The binder covered a patch of strands and adjoining loops on a toluene-4-monooxygenase system B family protein from Pseudomonadota. Alanine, valine, leucine and methionine formed the nonpolar middle of this surface, with tyrosines, charged side chains and accessible backbone around it.

Target sequence: MSNFALVCNYEFDYGMKLLQVDSENTIGEVIQIARDGIAGVFVAEPEPGVVLKLRKYGTTEFLDENLKISETGFKQAETIEIIHVYPKA

Starting minibinder, 92 residues: MTKENKRLLKEFLKETAEDLAKDKDPELKRIAKRYINNVSAQINSVEDIEIGIDFVAGTLVVLKRKLGFKHSAKEREEYKEYYASELRKLLN

All structures and binding outcomes here were computed predictions, and none was measured. Each step mutated the baseline, meaning the best binder design so far.

## Step 1: Binder position 35

Benchmarked against the starting baseline, tyrosine 35 to tryptophan ranked about equally for predicted binding. Either ring, projecting from helix 2, lay against target Tyr14, Gly15 and Met16. The larger ring apparently offered no advantage, and tyrosine stayed.

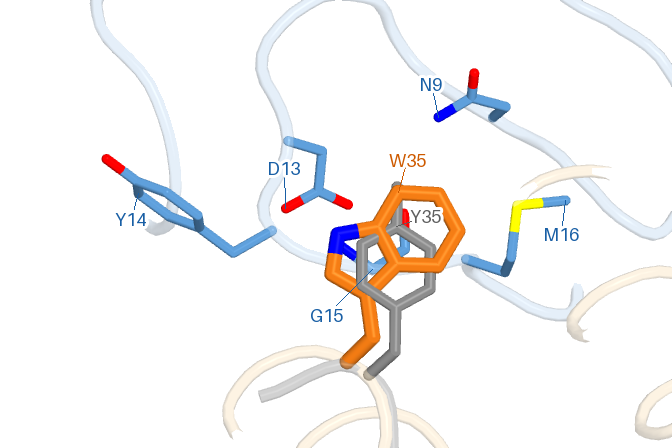
Tyrosine 35 (old side chain, gray) to tryptophan (new, orange), with target Tyr14, Gly15 and Met16 in blue. The close-ups each come from a single predicted structure, whose polar contacts are dashed; some don't hold up in repeat predictions, and the text doesn't count them.

## Step 2: Binder position 51

For isoleucine 51 to lysine, the computed verdict was a severely impaired binder. On helix 3, isoleucine had nestled against target Ala5, Leu18 and Ala77, whereas the variant could not be placed reliably. A charge probably suited this nonpolar patch poorly.

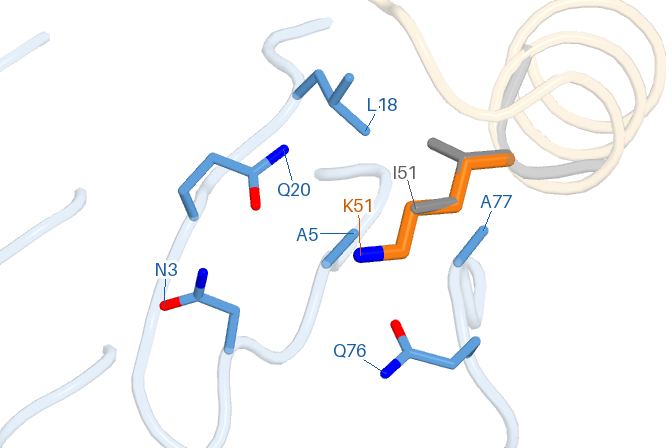
Isoleucine 51 to lysine, overlaid on the earlier pose, near target Ala5, Leu18 and Ala77.

## Step 3: Binder position 35

Incorporating tyrosine 35 to phenylalanine was predicted to boost affinity. The ring still met target Tyr14, Gly15 and Met16, so the contacts did not explain the gain, though shedding the hydroxyl may have made burial easier. This variant became the baseline.

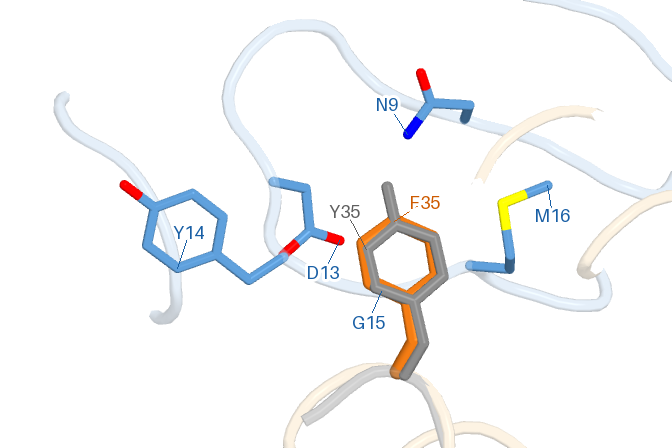
Tyrosine 35 to phenylalanine, beside target Tyr14, Gly15 and Met16.

## Step 4: Binder positions 25 and 38

Aspartate 25 to serine with asparagine 38 to aspartate appeared beneficial to modelled binding. Loop position 25 made no lasting target contact in either form. On helix 2, Asp38 kept asparagine's contact with target Gly15 and hydrogen bond to the Met16 backbone, and added a salt bridge to target Lys17. That bridge plausibly outweighed repulsion from nearby target Asp13, although neither mutation was tested alone. Both entered the baseline.

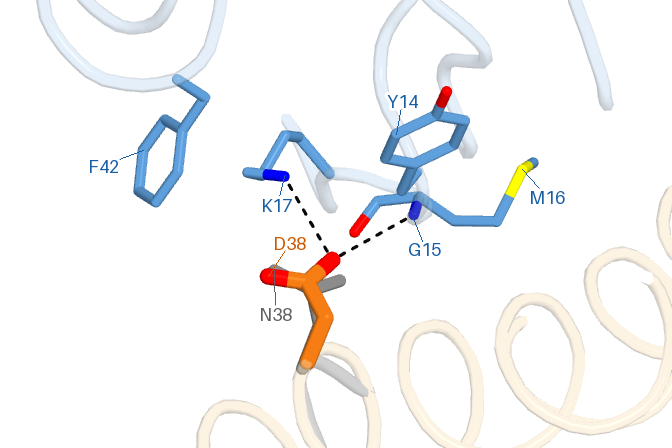
Asparagine 38 to aspartate, with target Gly15, Met16 and Lys17.

## Step 5: Binder position 34

With arginine 34 to valine, predicted binding deteriorated sharply versus the baseline. Both side chains touched target Tyr14, but along helix 2, Phe35 lost target Tyr14 and Gly15, and binder Val39 lost target Met16. The short, branched valine may have unsettled this helix against the loop, despite contacts gained elsewhere.

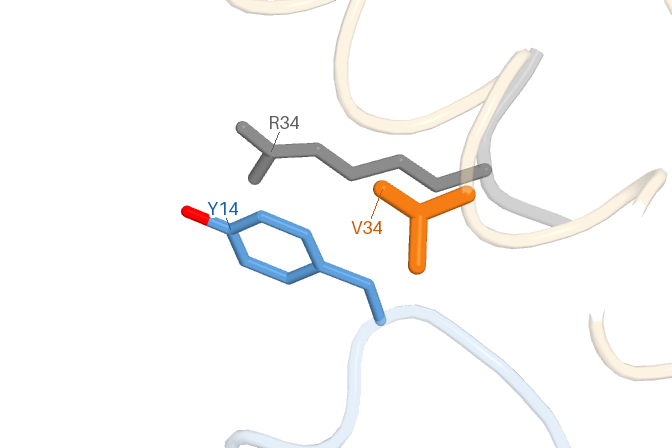
Arginine 34 to valine, beside target Tyr14.

## Step 6: Binder positions 51 and 77

For predicted binding, isoleucine 51 to lysine with glutamate 77 to lysine was very harmful. No dependable complex emerged. Glu77 on helix 4 had paired with target Lys56 while lying near target Glu78, so reversing its charge could have cut either way. Lysine at binder position 51 had already caused a large drop alone.

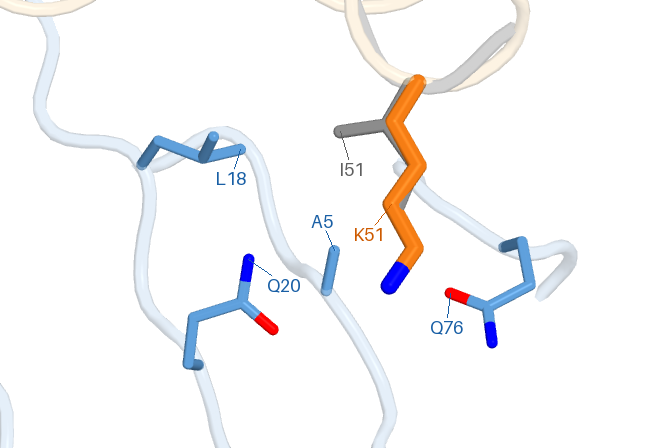
Isoleucine 51 to lysine, superimposed on the earlier pose, near target Ala5 and Leu18.

## Step 7: Binder positions 35 and 38

Against the baseline, phenylalanine 35 to valine with aspartate 38 to lysine ranked far lower for predicted binding. The binder's placement became uncertain. Valine removed the ring covering the target's Tyr14 loop, and lysine put a positive charge where aspartate had paired with target Lys17. Either could have been responsible.

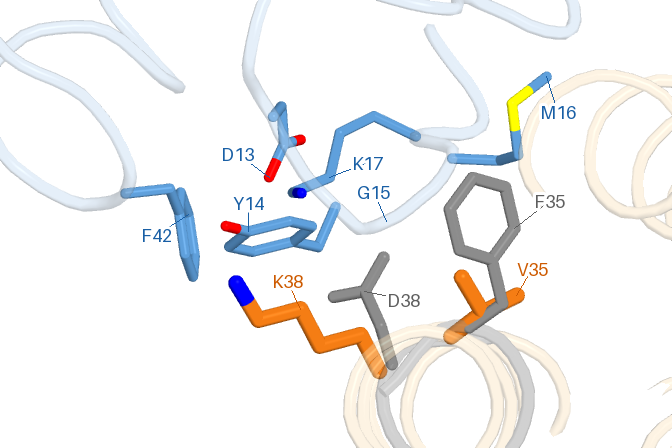
Phenylalanine 35 to valine and aspartate 38 to lysine, with target Tyr14, Met16 and Lys17.

## Step 8: Binder positions 51 and 54

For isoleucine 51 to phenylalanine with aspartate 54 to phenylalanine, the modelled verdict was a much poorer binder. Ile51 had rested on target Ala5 and Leu18, and binder Asp54 on target Ala77. The variant lacked a trustworthy pose, perhaps because one or both rings crowded this surface.

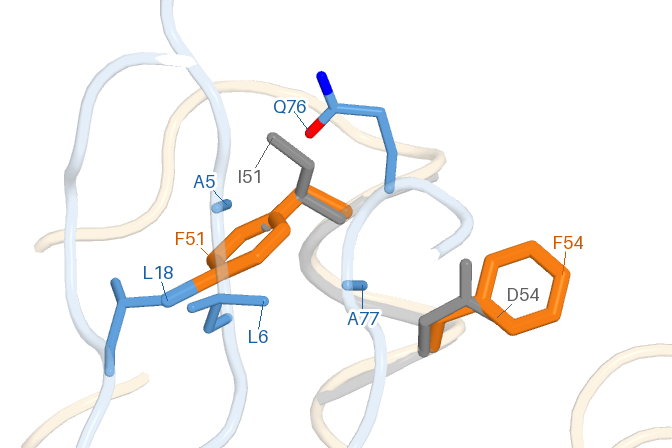
Isoleucine 51 and aspartate 54 each to phenylalanine, near target Ala5, Leu18 and Ala77.

## Step 9: Binder positions 55 and 80

Incorporating phenylalanine 55 to valine and lysine 80 to tyrosine was expected to reduce affinity greatly. Phe55 on helix 3 had covered target Val7, Met16 and Leu18, while Lys80 on helix 4 had hydrogen-bonded to target Thr79 and the Ala77 backbone. The new arrangement was unresolved, and this step could not separate the mutations' effects.

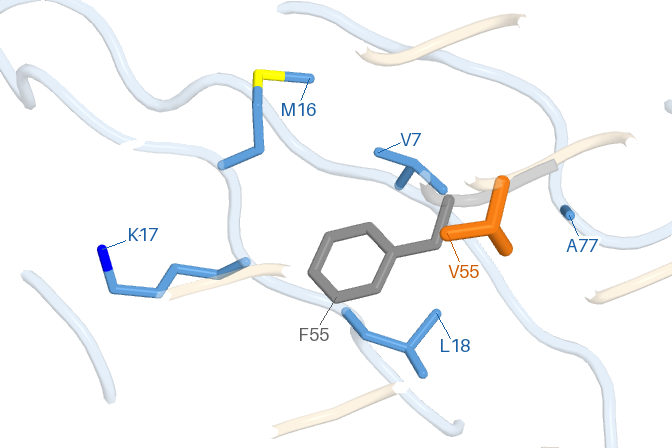
Phenylalanine 55 to valine, with target Val7, Met16 and Leu18.

## Step 10: Binder position 62

Valine 62 to isoleucine appeared strongly detrimental to computed binding. From helix 3, isoleucine retained valine's contacts with target Asn9, Met16 and Tyr57 and also reached Thr79. Binder Arg65 gained a salt bridge to target Glu81 but approached the positive target Arg55. These shifts did not readily explain so large a loss, though the site may have been too tight for another carbon.

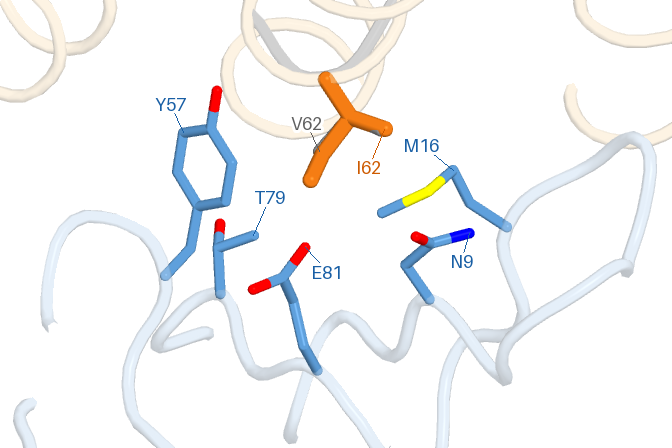
Valine 62 to isoleucine, among target Asn9, Met16, Tyr57 and Thr79.

## Step 11: Binder position 55

With phenylalanine 55 to isoleucine, predicted binding fell far below the baseline. The ring's fit over target Val7, Met16 and Leu18 gave way to an ill-defined complex, suggesting that nonpolar character alone was insufficient.

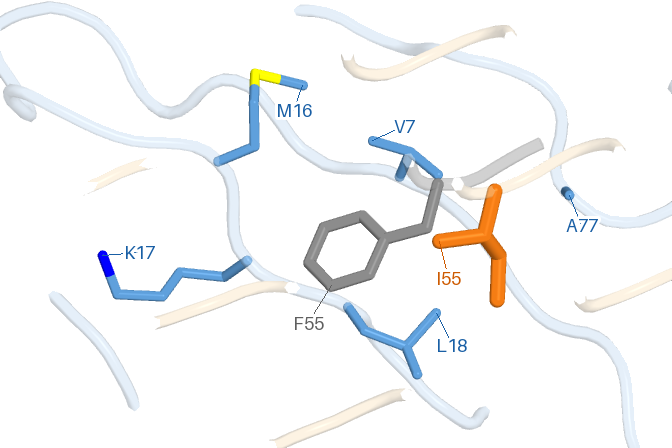
Phenylalanine 55 to isoleucine, near target Val7, Met16 and Leu18.

## Step 12: Binder position 55

For modelled binding, phenylalanine 55 to valine alone was very harmful. The binder found no convincing position, probably because valine could not span the ring's patch. This mutation was therefore enough to produce a loss like that in step 9.

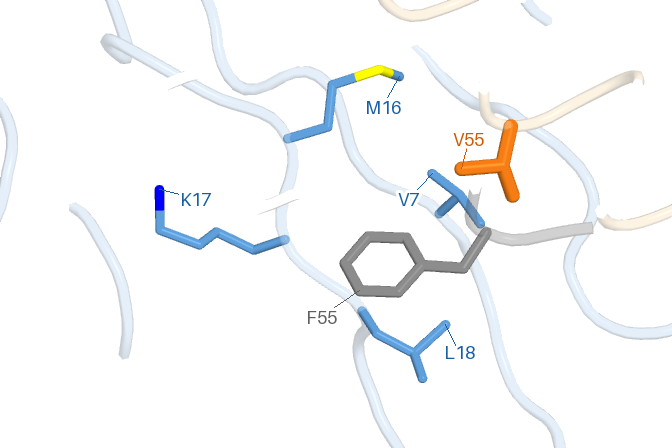
Phenylalanine 55 to valine, beside target Val7, Met16, Lys17 and Leu18.

## Step 13: Binder position 58

Compared with the baseline, glycine 58 to arginine ranked far lower for predicted binding. Glycine on helix 3 had grazed target Thr79, and arginine only brushed target Val7, Ala77 and Thr79. Meanwhile, binder Gln42 lost its hydrogen bonds to the target backbone, and binder Phe35 left target Tyr14. The added bulk may have wedged the surfaces apart.

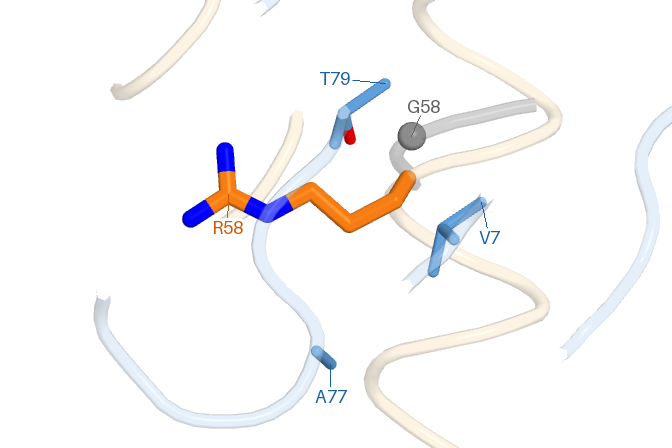
Glycine 58 to arginine, with target Val7, Ala77 and Thr79.

## Step 14: Binder position 55

For phenylalanine 55 to glutamate, the predicted verdict was a greatly weakened binder. Its pose could not be established. Beyond removing the ring, the mutation likely demanded costly burial of a charge against target Val7, Met16 and Leu18.

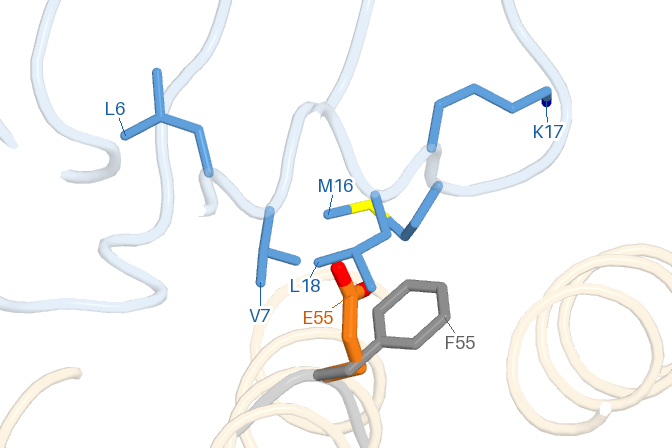
Phenylalanine 55 to glutamate, overlaid on the earlier pose, near target Val7, Met16 and Leu18.

## Step 15: Binder position 76

Incorporating arginine 76 to alanine was predicted to raise affinity. This helix 4 position still touched target Tyr57. Binder Arg65 gained a salt bridge to target Glu81, and binder Lys66 and His71 gained hydrogen bonds to target Asn9 and Tyr57, respectively. Some packing against target Tyr14 and Met16 was lost, but the smaller residue may have let its neighbours settle closer. Alanine joined the baseline.

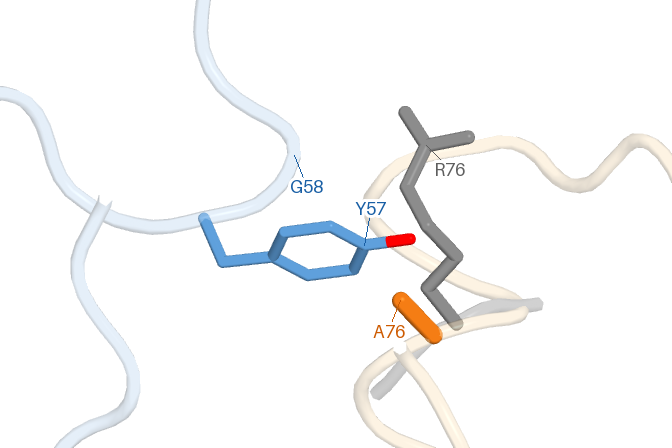
Arginine 76 to alanine, beside target Tyr57 and Gly58.

## Step 16: Binder positions 38 and 65

Aspartate 38 to serine with arginine 65 to lysine appeared detrimental to predicted binding. Serine only skimmed the target, losing the salt bridge to its Lys17 and the hydrogen bond to its Met16 backbone. Lysine on helix 3 stayed against target Tyr57 but did not pair with Glu81. Either set of losses could have mattered.

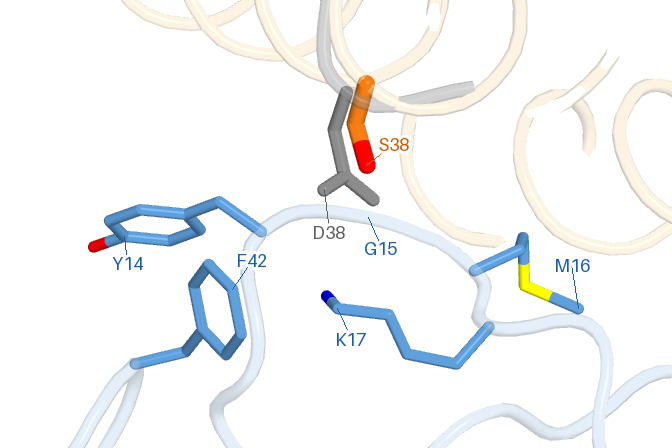
Aspartate 38 to serine, with target Gly15, Met16 and Lys17.

## Step 17: Binder position 42

With glutamine 42 to lysine, computed binding deteriorated steeply. Glutamine on helix 2 had hydrogen-bonded to the backbone of target Met16 and Leu18. Lysine lost those bonds and brought positive charge beside target Lys17. An amide can both donate and accept hydrogen bonds, which probably suited this backbone edge.

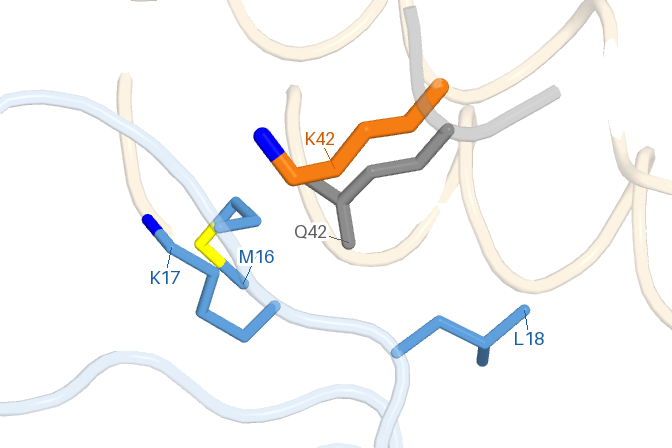
Glutamine 42 to lysine, alongside target Met16, Lys17 and Leu18.

## Step 18: Binder positions 42 and 62

For expected binding, glutamine 42 to serine with valine 62 to glutamate was very harmful. No reliable interface remained to inspect. Serine was probably too short to reproduce glutamine's backbone bonds, and glutamate introduced charge where valine had met target Met16 and Tyr57. Their separate effects were unknown.

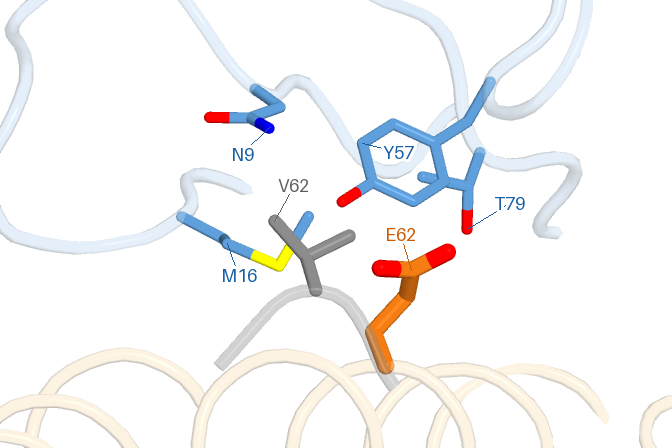
Valine 62 to glutamate, near target Asn9, Met16 and Tyr57.

## Step 19: Binder position 80

Benchmarked against the baseline, lysine 80 to leucine ranked about equally for predicted binding. Hydrogen bonds to target Thr79 and the Ala77 backbone gave way to a glancing contact with Thr79. They were perhaps dispensable, or offset by packing regained at target Tyr14 and Met16. Lysine stayed.

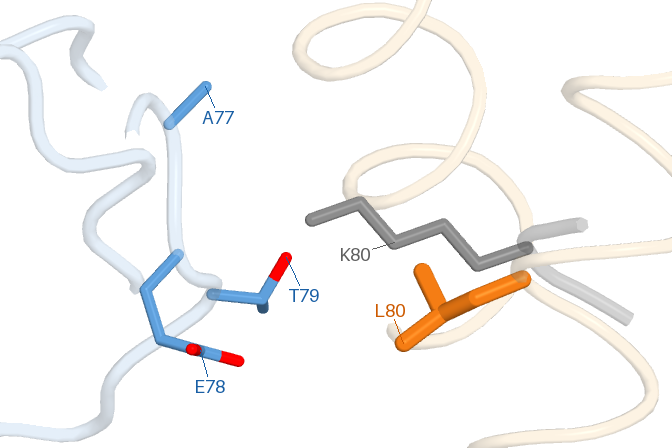
Lysine 80 to leucine, with target Ala77, Glu78 and Thr79.

## The resulting design

The step 15 variant was the best overall and ranked far above the start for predicted binding, with a confidently modelled interface. It carried aspartate 25 to serine, tyrosine 35 to phenylalanine, asparagine 38 to aspartate and arginine 76 to alanine.

Final sequence: MTKENKRLLKEFLKETAEDLAKDKSPELKRIAKRFINDVSAQINSVEDIEIGIDFVAGTLVVLKRKLGFKHSAKEAEEYKEYYASELRKLLN

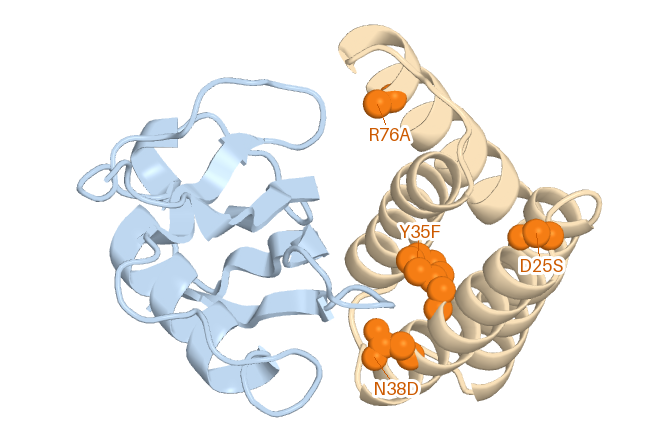
The final complex, with the target pale blue, the binder pale orange and side chains differing from the start as orange spheres.

On binder helix 3, the predictions favored closely fitted nonpolar residues: Ile51 against target Ala5 and Leu18, an aromatic Phe55 over target Val7 and Leu18, and a compact Val62 by target Met16 and Tyr57, with glycine leaving room at 58.

On binder helix 2, they favored a long Arg34 against target Tyr14, phenylalanine at 35, a glutamine at 42 to bond with the target backbone and, on evidence from paired mutations, aspartate at 38 facing target Lys17. On helix 4, alanine was preferred to arginine at 76, while 80 accepted lysine or leucine.

The predictions argued against charge at binder positions 51 and 55, smaller aliphatic replacements for the ring at 55, extra bulk at 58 or 62, valine at 34 and lysine at 42.